# Mutations in an antibody Fv against bacterial translation initiation factor IF-1

The target was bacterial translation initiation factor IF-1: MARSSTPRRGPRRSSRTRTRNTDGEVQKEEAVVLDAVVTQALPNAMFEVQLENEHKLIAYAAGRMRRYFIRITPGDRIRVELSPYDLTRGRIVYRYRD

The starting Fv, numbered sequentially along each chain, was: VH: QVQLQESGPGLVKPSETLSLTCTVSGFSIGYSSIHWVRQAPGKGLEWLGVIFLLGNAKYNTPFTSRLTISVDTSKNQFSLKLSSVTAADTAVYYCARLMLSALDHWGQGTLVTVSS VL: EIVLTQSPDFQSVTPKEKVTITCRASQSVDFFLHWYQQKPDQSPKLLIKHASQLESGIPSRFSGSGSGTDFTLTINSLEAEDAATYYCQQSDNTPFTFGQGTKLEIK

Co-folded model of the target and the binder:
């Protein structure tokens, strides 16, 4: 059953991923990966985002999103990584295309 | 509507452990964080710490050896324990919800007096 | 630890006047600076988040400005119910810290 046909909104609970700080340092940690909608753009490439459960948090564009100049605007559906050890801010790692 | 309510004993003897509970309702606990803040009589606000959903806590530096914050999501409860208390720990203790990096809802506070 | 220093510590103000309270951070907190009002025997109440965003339900006479290290809370036509202590607070880094407070009284 390597390919489940069961539709799911992406993993509600983190898959184990590696994250980097801004200087490329790598520490193995669990990440929570969630879908969200951008509700407001904020200074310094940060965004107000709203999760499916209506919880709002600050998220920032990081890594690939910045490297490839991916614009993020209110209304965009995005994927956010949260550290389970710091849920105050998330990383935007993907922007869904209609 | 969002509600937070602190509860616990109002009087604690020196050297004992202060133990408080914050009961929350009106929102999904999910990825919310609940912070503890205290205020000594006539003084300013002092941040104590937070626990995140997966058990990671962060404490203000003076409290790292005496403070334990925990959560029981099945009961919608957050707990604070401060050991080895002295008169300097007499304060009103608040719990507050973090939303968008700001503390947008606060409990009513509970006064804890440390006295013989 | 990021130290927040408010000015003034105390101000007695006539109704309808404009009030300005400042908060200076010992290092940049970007826009992660928030303002709270606390009336006697009450819990703090969030007024302004992210330096300048008015919280829902707060009268429009309150406003905030600044970024980085220098921030201002303005009350633009003071009302009697605005007598309170005002705190700034940063959430850029743990430990979160508060300013020492500004007590505002009405003449």
């Amino acid at each position: 059953m390597a390919r489940s046909s069961t539709p799911r909104r992406g993993p509600r609970r983190s898959s184990r991923t590696r994250t980097r700080n801004t200087d490329g340092e790598v520490q193995k940690e669990e990440a929570v990966v969630l879908d969200a909608v951008v509700t407001q753009a904020l200074p310094n490439a940060m965004f107000e985002v709203q999760l499916e459960n209506e919880h709002k948090l600050i998220a920032y564009a990081a890594g690939r999103m910045r490297r490839y100049f991916i614009r993020i605007t209110p209304g965009d559906r995005i994927r956010v990584e949260l550290s389970p050890y710091d849920l105050t801010r998330g990383r935007i790692v993907y922007r869904y295309r209609d | 509507q969002v509600q937070l309510q602190e509860s616990g004993p109002g009087l604690v003897k020196p050297s004992e452990t202060l133990s408080l509970t914050c009961t929350v309702s009106g929102f999904s606990i999910g990825y919310s964080s609940i912070h503890w803040v205290r205020q000594a009589p006539g003084k300013g606000l002092e941040w104590l710490g937070v626990i995140f959903l997966l058990g990671n806590a962060k404490y203000n530096t003076p409290f790292t050896s005496r403070l334990t914050i925990s959560v029981d999501t099945s009961k919608n409860q957050f707990s604070l324990k401060l050991s080895s208390v002295t008169a300097a720990d007499t304060a009103v203790y608040y719990c507050a919800r973090l939303m968008l990096s700001a503390l947008d809802h606060w409990g009513q506070g509970t006064l804890v007096t440390v006295s013989s | 630890e990021i130290v927040l220093t408010q000015s003034p510590d105390f101000q007695s103000v006539t109704p309808k006047e404009k009030v300005t309270i400042t908060c200076r951070a010992s290092q940049s907190v970007d826009f992660f600076l928030h303002w709270y009002q606390q009336k006697p025997d009450q819990s703090p109440k969030l007024l302004i988040k992210h330096a300048s965003q008015l919280e829902s339900g707060i009268p429009s006479r309150f406003s905030g400005s600044g970024s980085g290290t220098d921030f201002t809370l303005t009350i633009n036509s003071l009302e009697a119910e605005d007598a309170a202590t005002y705190y700034c607070q940063q959430s850029d880094n743990t430990p979160f810290t508060f300013g020492q407070g500004t007590k505002l009284e009405i003449k």

Every structure and every effect on binding described here was predicted by computer, not measured.

## Light-chain Phe31 to Ala

With light-chain Phe31 changed to Ala, binding was expected to be weaker than that of the parent, the best design so far. The ring had rested against target Leu42, Pro43 and Met46, a hydrophobic patch that a methyl group probably could not cover. The mutant could not be placed reliably on the target, and Phe31 stayed.

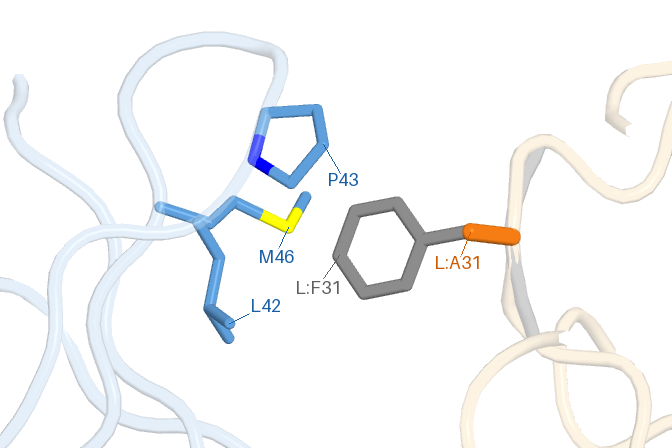
Light-chain Phe31 (gray) to Ala (orange), laid onto the parent's pose, with target Leu42, Pro43 and Met46 (blue). Each close-up shows one of several predicted models, with close polar atoms joined by dashes; the text goes by what most predictions agree on, which may be fewer bonds.

## Heavy-chain Leu53 to Tyr

The Fv carrying heavy-chain Leu53 to Tyr outperformed the parent in predicted binding and became the new parent. Leu had leaned on target Leu87, whereas Tyr only grazed target Arg12.

The pose also moved. Heavy-chain Ser28 met target Asn53, and the backbones of heavy-chain Gly30 and Tyr31 hydrogen-bonded to target Asn53 and His55, respectively. Meanwhile, heavy-chain Tyr31, Phe52 and Leu54 left target Leu87, Tyr85 and Pro84. The benefit may have come from this resettling more than from the new ring's own contact.

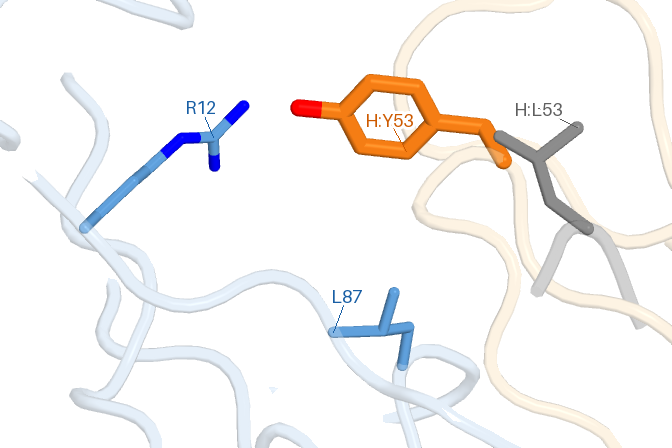
Heavy-chain Leu53 to Tyr, with target Arg12 and Leu87.

## Heavy-chain Gly55 to His

Modelled engagement of the target was essentially unchanged by heavy-chain Gly55 to His. Neither residue kept a steady contact. In a shifted pose, packing against target Leu82, Val32 and Leu87 was gained elsewhere, while the backbone hydrogen bonds from heavy-chain Gly30 and Tyr31 disappeared. These changes may have cancelled out. Gly55 stayed.

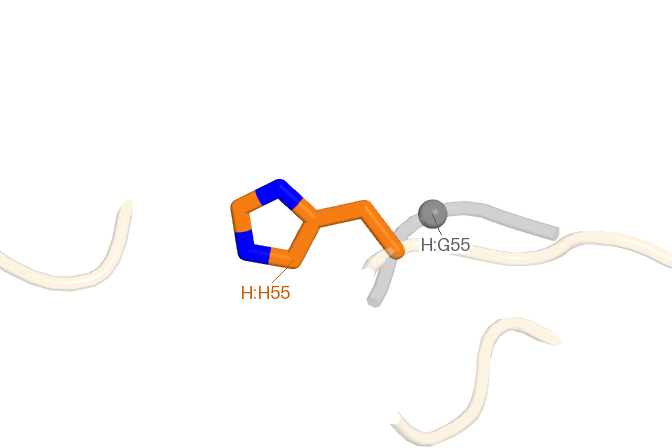
Heavy-chain Gly55 to His, with no target residue near enough to draw.

## Heavy-chain Leu100 to Lys

The model suggested that heavy-chain Leu100 to Lys severely hindered recognition. Leu had lain against target Glu48, Lys56 and Leu57, its backbone hydrogen-bonded to that of Lys56. The mutant gave no trustworthy pose and was dropped. A long, positive side chain might have been repelled by target Lys56, despite the acid nearby.

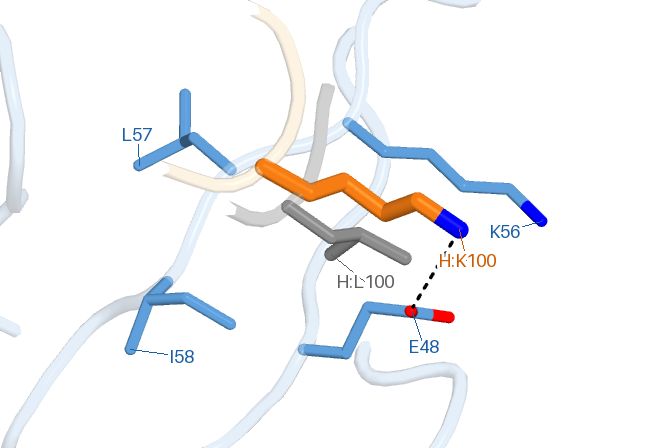
Heavy-chain Leu100 to Lys, with target Glu48, Lys56, Leu57 and Ile58.

## Heavy-chain Tyr31 to Val

For heavy-chain Tyr31 to Val, expected binding was weaker than the parent's. Tyr had covered target Val32, Leu34, Leu51 and Leu82. In a shifted pose, Val touched target Leu51, His55 and Leu82 but missed Val32 and Leu34, and heavy-chain Gly30 lost its hydrogen bond to target Asn53. Val was probably too small to span this hydrophobic surface. Tyr31 was kept.

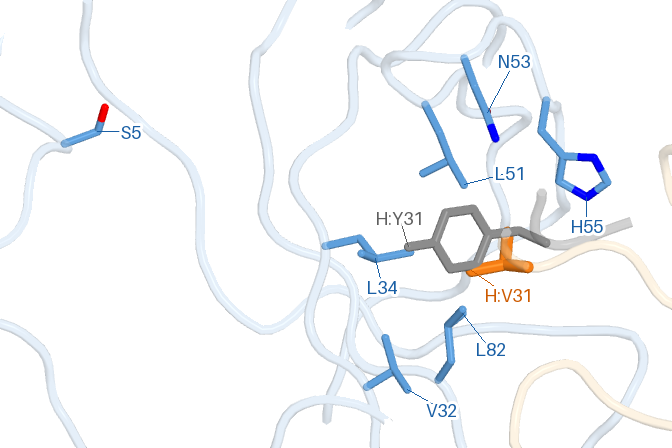
Heavy-chain Tyr31 to Val, with target residues including Val32, Leu34, Leu51, His55 and Leu82.

## Heavy-chain Leu100 to Ser

Carrying heavy-chain Leu100 to Ser, the Fv surpassed the parent in predicted binding and replaced it. Ser gave up packing against target Lys56 and Leu57, but kept the backbone bond to Lys56 and added a hydrogen bond to target Glu48.

Light-chain Lys49 also formed a salt bridge with that glutamate, and light-chain Gln53 hydrogen-bonded to target Gln40. A small hydroxyl side chain plausibly suited the carboxylate better than leucine had, while leaving room for the light chain to approach.

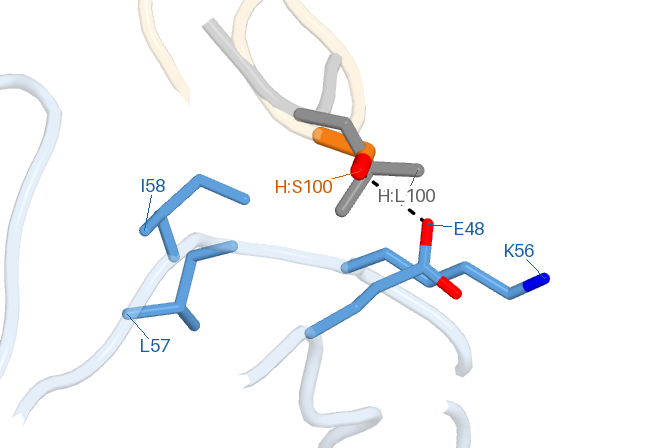
Heavy-chain Leu100 to Ser, with target Glu48, Lys56, Leu57 and Ile58.

## Heavy-chain Ser101 to Arg

Computed engagement waned with heavy-chain Ser101 to Arg. Ser had only brushed target Ile58. Arg packed against it and hydrogen-bonded to target Thr88, but brought its charge close to target Arg89, which lost contact with light-chain Phe32. Repulsion and crowding probably outweighed the added contacts, and Ser101 stayed.

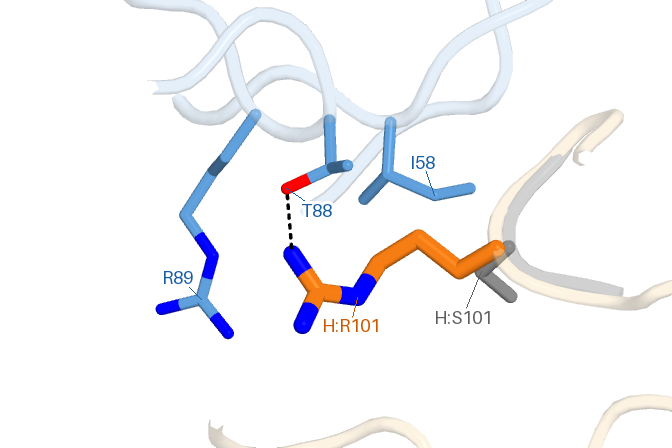
Heavy-chain Ser101 to Arg, with target Ile58, Thr88 and Arg89.

## Light-chain Asp30 to Tyr

The model suggested that light-chain Asp30 to Tyr made little difference to recognition. Both residues merely skimmed target Asn44, so the ring apparently found no useful surface to bury. The parent was retained.

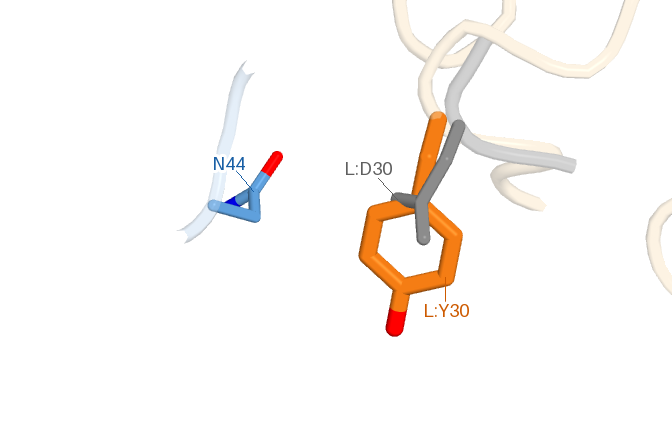
Light-chain Asp30 to Tyr, with target Asn44.

## Light-chain Phe32 to Asn

The light-chain Phe32 to Asn mutant was expected to bind more weakly than the parent. Phe had nestled among target Met46, Ile58 and Arg89, whereas Asn kept only a glancing contact with Arg89. A short, polar amide seemed a poor substitute for the ring's broad nonpolar face, and Phe32 was kept.

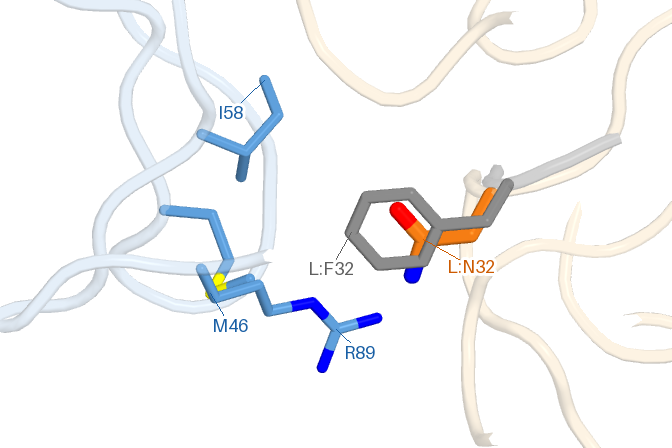
Light-chain Phe32 to Asn, with target Met46, Ile58 and Arg89.

## Heavy-chain Met99 to Trp

The Fv with heavy-chain Met99 to Trp fell short of the parent in predicted binding and was set aside. Trp preserved Met's packing against target His55 and Lys56 and also reached target Glu54. The contacts did not explain the decline, though flexible Met may have fitted more comfortably than a rigid indole.

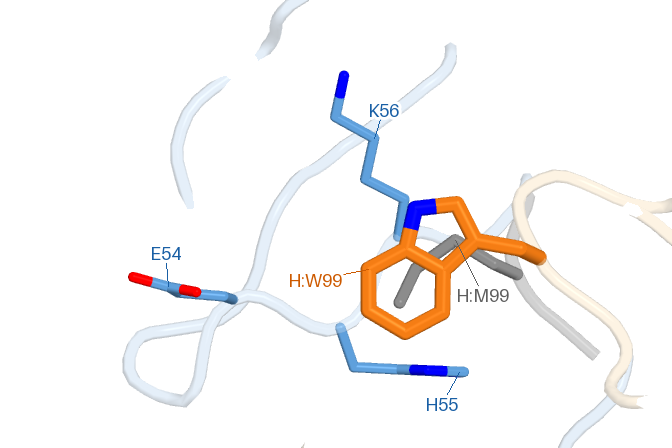
Heavy-chain Met99 to Trp, with target Glu54, His55 and Lys56.

## Heavy-chain Ser100 to Arg

Modelled engagement fell sharply with heavy-chain Ser100 to Arg. In place of Ser's hydrogen bond, Arg made a salt bridge to target Glu48, but it also sat near the positive target Lys56 and lacked the backbone bond to it. Light-chain Lys49 lost its own bridge to that glutamate, and light-chain Gln53 released target Gln40.

As with Lys, a long cation here seemed to disrupt more than it supplied. Ser100 stayed.

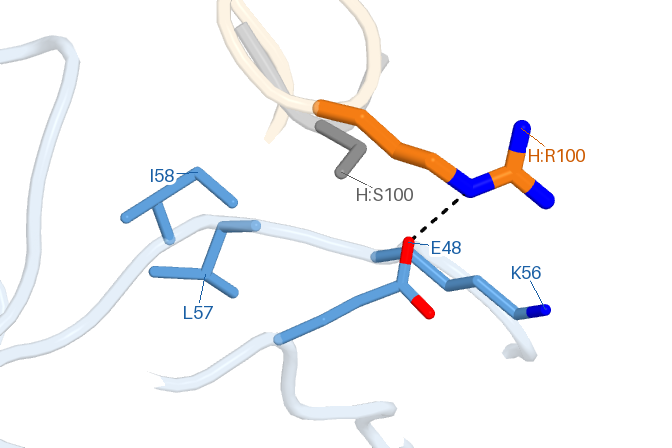
Heavy-chain Ser100 to Arg, with target Glu48, Lys56, Leu57 and Ile58.

## Light-chain Gln53 to His

According to the model, light-chain Gln53 to His left recognition about the same. Both side chains hydrogen-bonded to target Gln40, suggesting that the imidazole could stand in for the amide. The mutation was not carried forward.

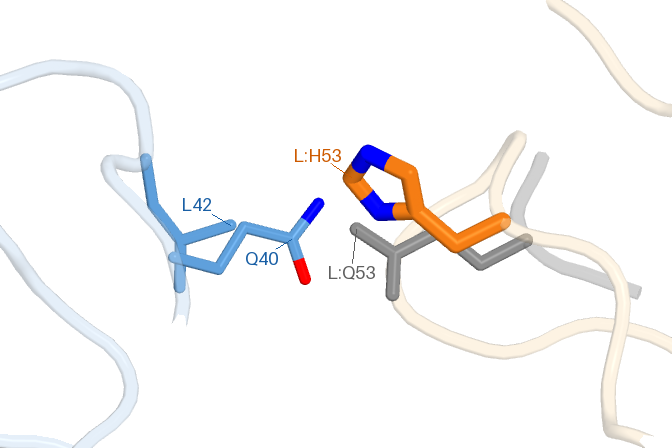
Light-chain Gln53 to His, with target Gln40 and Leu42.

## Heavy-chain Leu54 to Thr

For heavy-chain Leu54 to Thr, expected binding was stronger than the parent's, and this mutant became the new parent. Leu had scarcely reached target Pro84, while Thr both packed against it and hydrogen-bonded to its backbone. Heavy-chain Phe52 regained target Tyr85, and heavy-chain Lys58 met target Asp86.

Proline's backbone can accept a hydrogen bond through its carbonyl. A short side chain with a hydroxyl donor probably let the two loops settle closer together.

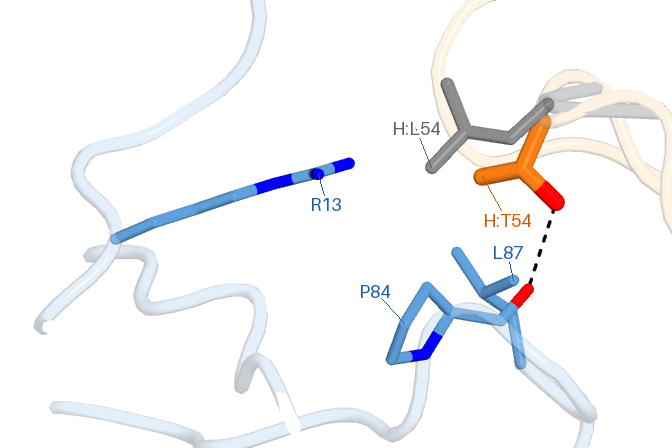
Heavy-chain Leu54 to Thr, with the old binder laid onto the new pose beside target Arg13, Pro84 and Leu87.

## Light-chain Asp30 to Gln

The Fv carrying light-chain Asp30 to Gln roughly matched the parent in predicted binding. In this parent Asp hydrogen-bonded to target Asn44, and Gln did likewise. Together with the Tyr mutant, this suggested that the negative charge was dispensable. Asp30 remained.

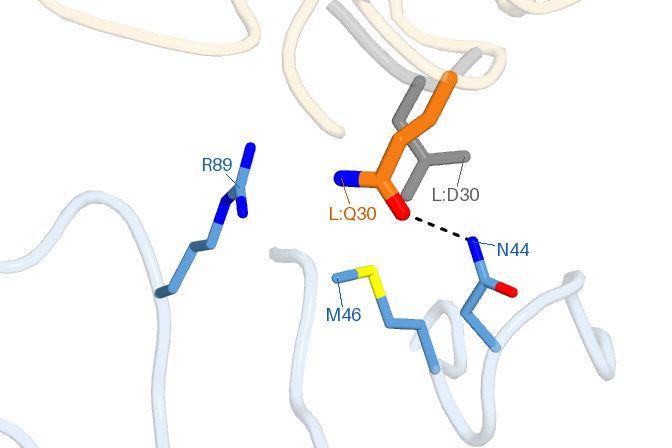
Light-chain Asp30 to Gln, with target Asn44, Met46 and Arg89.

## Light-chain Phe32 to Trp

Computed engagement weakened with light-chain Phe32 to Trp. The larger ring retained Phe's contacts with target Met46, Ile58 and Arg89 and added target Leu42, so the contacts alone offered no explanation. Since Asn had also fared worse, the site may have favored Phe's particular size and shape. Phe32 stayed.

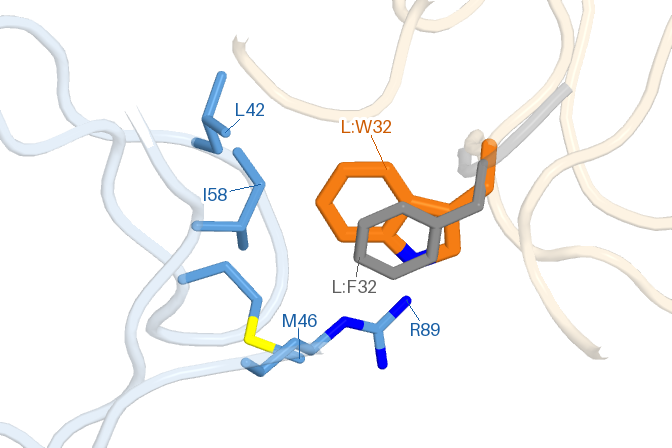
Light-chain Phe32 to Trp, with target Leu42, Met46, Ile58 and Arg89.

## Heavy-chain Tyr31 to Ile

The model indicated that heavy-chain Tyr31 to Ile hindered recognition. Ile kept contact with target Leu34, Leu51 and Leu87 and packed against His55 and Leu57, but lost Val32 and the backbone bond to His55. Heavy-chain Ser32 gained a hydrogen bond to that histidine, while heavy-chain Ser28 and Gly30 parted from target Asn53.

Like Val, Ile was hydrophobic but apparently could not seat the loop as the aromatic ring did. Tyr31 was retained.

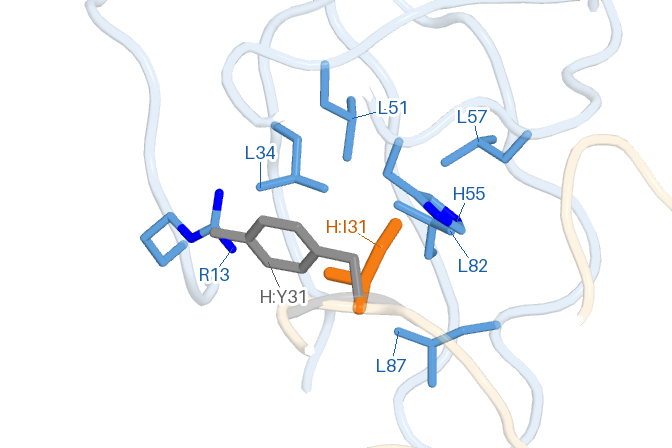
Heavy-chain Tyr31 to Ile, with target residues including Leu34, Leu51, His55, Leu57 and Leu87.

## Heavy-chain Ser101 to Phe

With heavy-chain Ser101 to Phe, binding was expected to be far weaker than the parent's. Ser had made only faint contact with target Ile58, and the mutant had no dependable pose to inspect. Given the Arg result, there was probably too little room for a bulky side chain. Ser101 was kept.

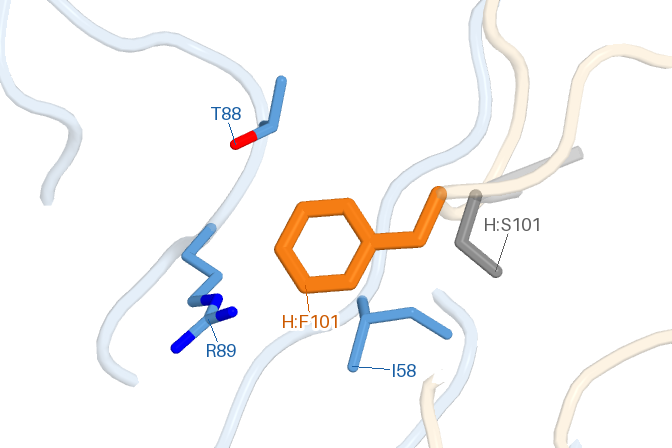
Heavy-chain Ser101 to Phe, with target Ile58, Thr88 and Arg89.

## Heavy-chain Leu98 to Asp

The Fv bearing heavy-chain Leu98 to Asp underperformed the parent in predicted binding and was dropped. Leu had grazed target His55 and Thr88, and Asp grazed only His55. So small a change explained little, although placing a charge in a sheltered spot may have been costly.

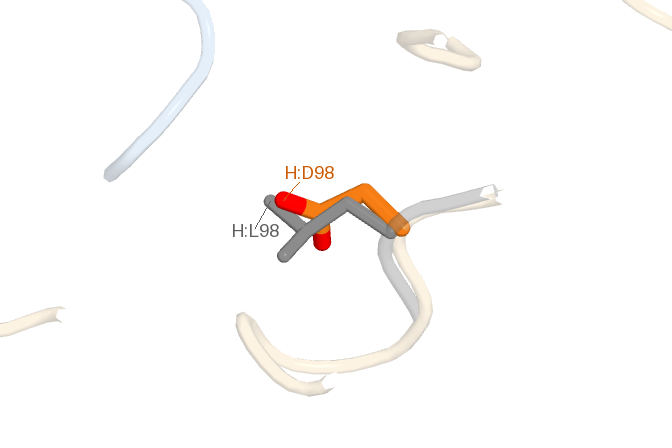
Heavy-chain Leu98 to Asp, with the old binder laid onto the new pose and no target residue near enough to draw.

## The resulting Fv

The best design combined three heavy-chain mutations: Leu53 to Tyr, Leu100 to Ser and Leu54 to Thr. Its predicted binding was far better than that of the starting Fv. Its interface was modelled with confidence, and heavy-chain Tyr53 now rested against target Leu87.

Its sequence was: VH: QVQLQESGPGLVKPSETLSLTCTVSGFSIGYSSIHWVRQAPGKGLEWLGVIFYTGNAKYNTPFTSRLTISVDTSKNQFSLKLSSVTAADTAVYYCARLMSSALDHWGQGTLVTVSS VL: EIVLTQSPDFQSVTPKEKVTITCRASQSVDFFLHWYQQKPDQSPKLLIKHASQLESGIPSRFSGSGSGTDFTLTINSLEAEDAATYYCQQSDNTPFTFGQGTKLEIK

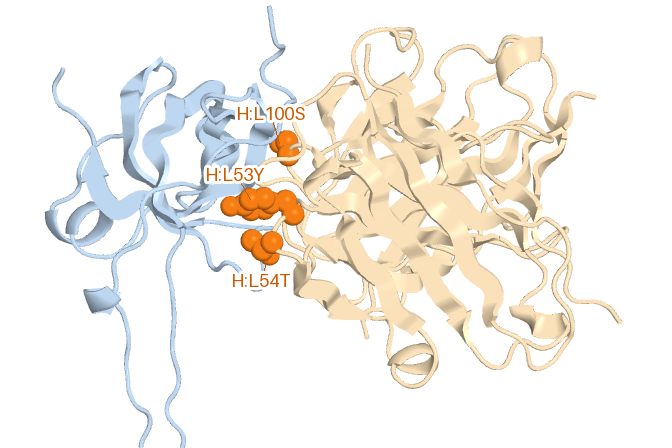
The whole final complex, with the target pale blue, the binder pale orange and heavy-chain Tyr53, Thr54 and Ser100 as orange spheres.

## What IF-1 wanted from a binder

The predictions favored aromatic rings over the target's hydrophobic patches: heavy-chain Tyr31 on target Val32, Leu34, Leu51 and Leu87, light-chain Phe31 on target Leu42, Pro43 and Met46, and light-chain Phe32 on target Met46, Ile58 and Arg89. Tyr was also preferred to Leu at heavy-chain position 53, perhaps through its effect on the pose.

Beside hydrogen-bond acceptors, they favored small hydroxyl side chains: heavy-chain Thr54 at the backbone of target Pro84, and heavy-chain Ser100 at target Glu48, which also paired with light-chain Lys49. Heavy-chain Phe52 lay along target Tyr85 to Leu87, while heavy-chain Lys58 and light-chain Asp92 formed salt bridges with target Asp86 and Arg89, though no mutant tested those binder residues. Heavy-chain position 55 and light-chain positions 30 and 53 tolerated the substitutions tried, without benefit.

The predictions argued against long cations at heavy-chain position 100, bulk at heavy-chain 101, Asp at heavy-chain 98, and smaller replacements for the rings at heavy-chain 31 and light-chain 31 and 32. They also disfavored Trp in place of heavy-chain Met99 or light-chain Phe32, where touching more of the target came with weaker predicted binding.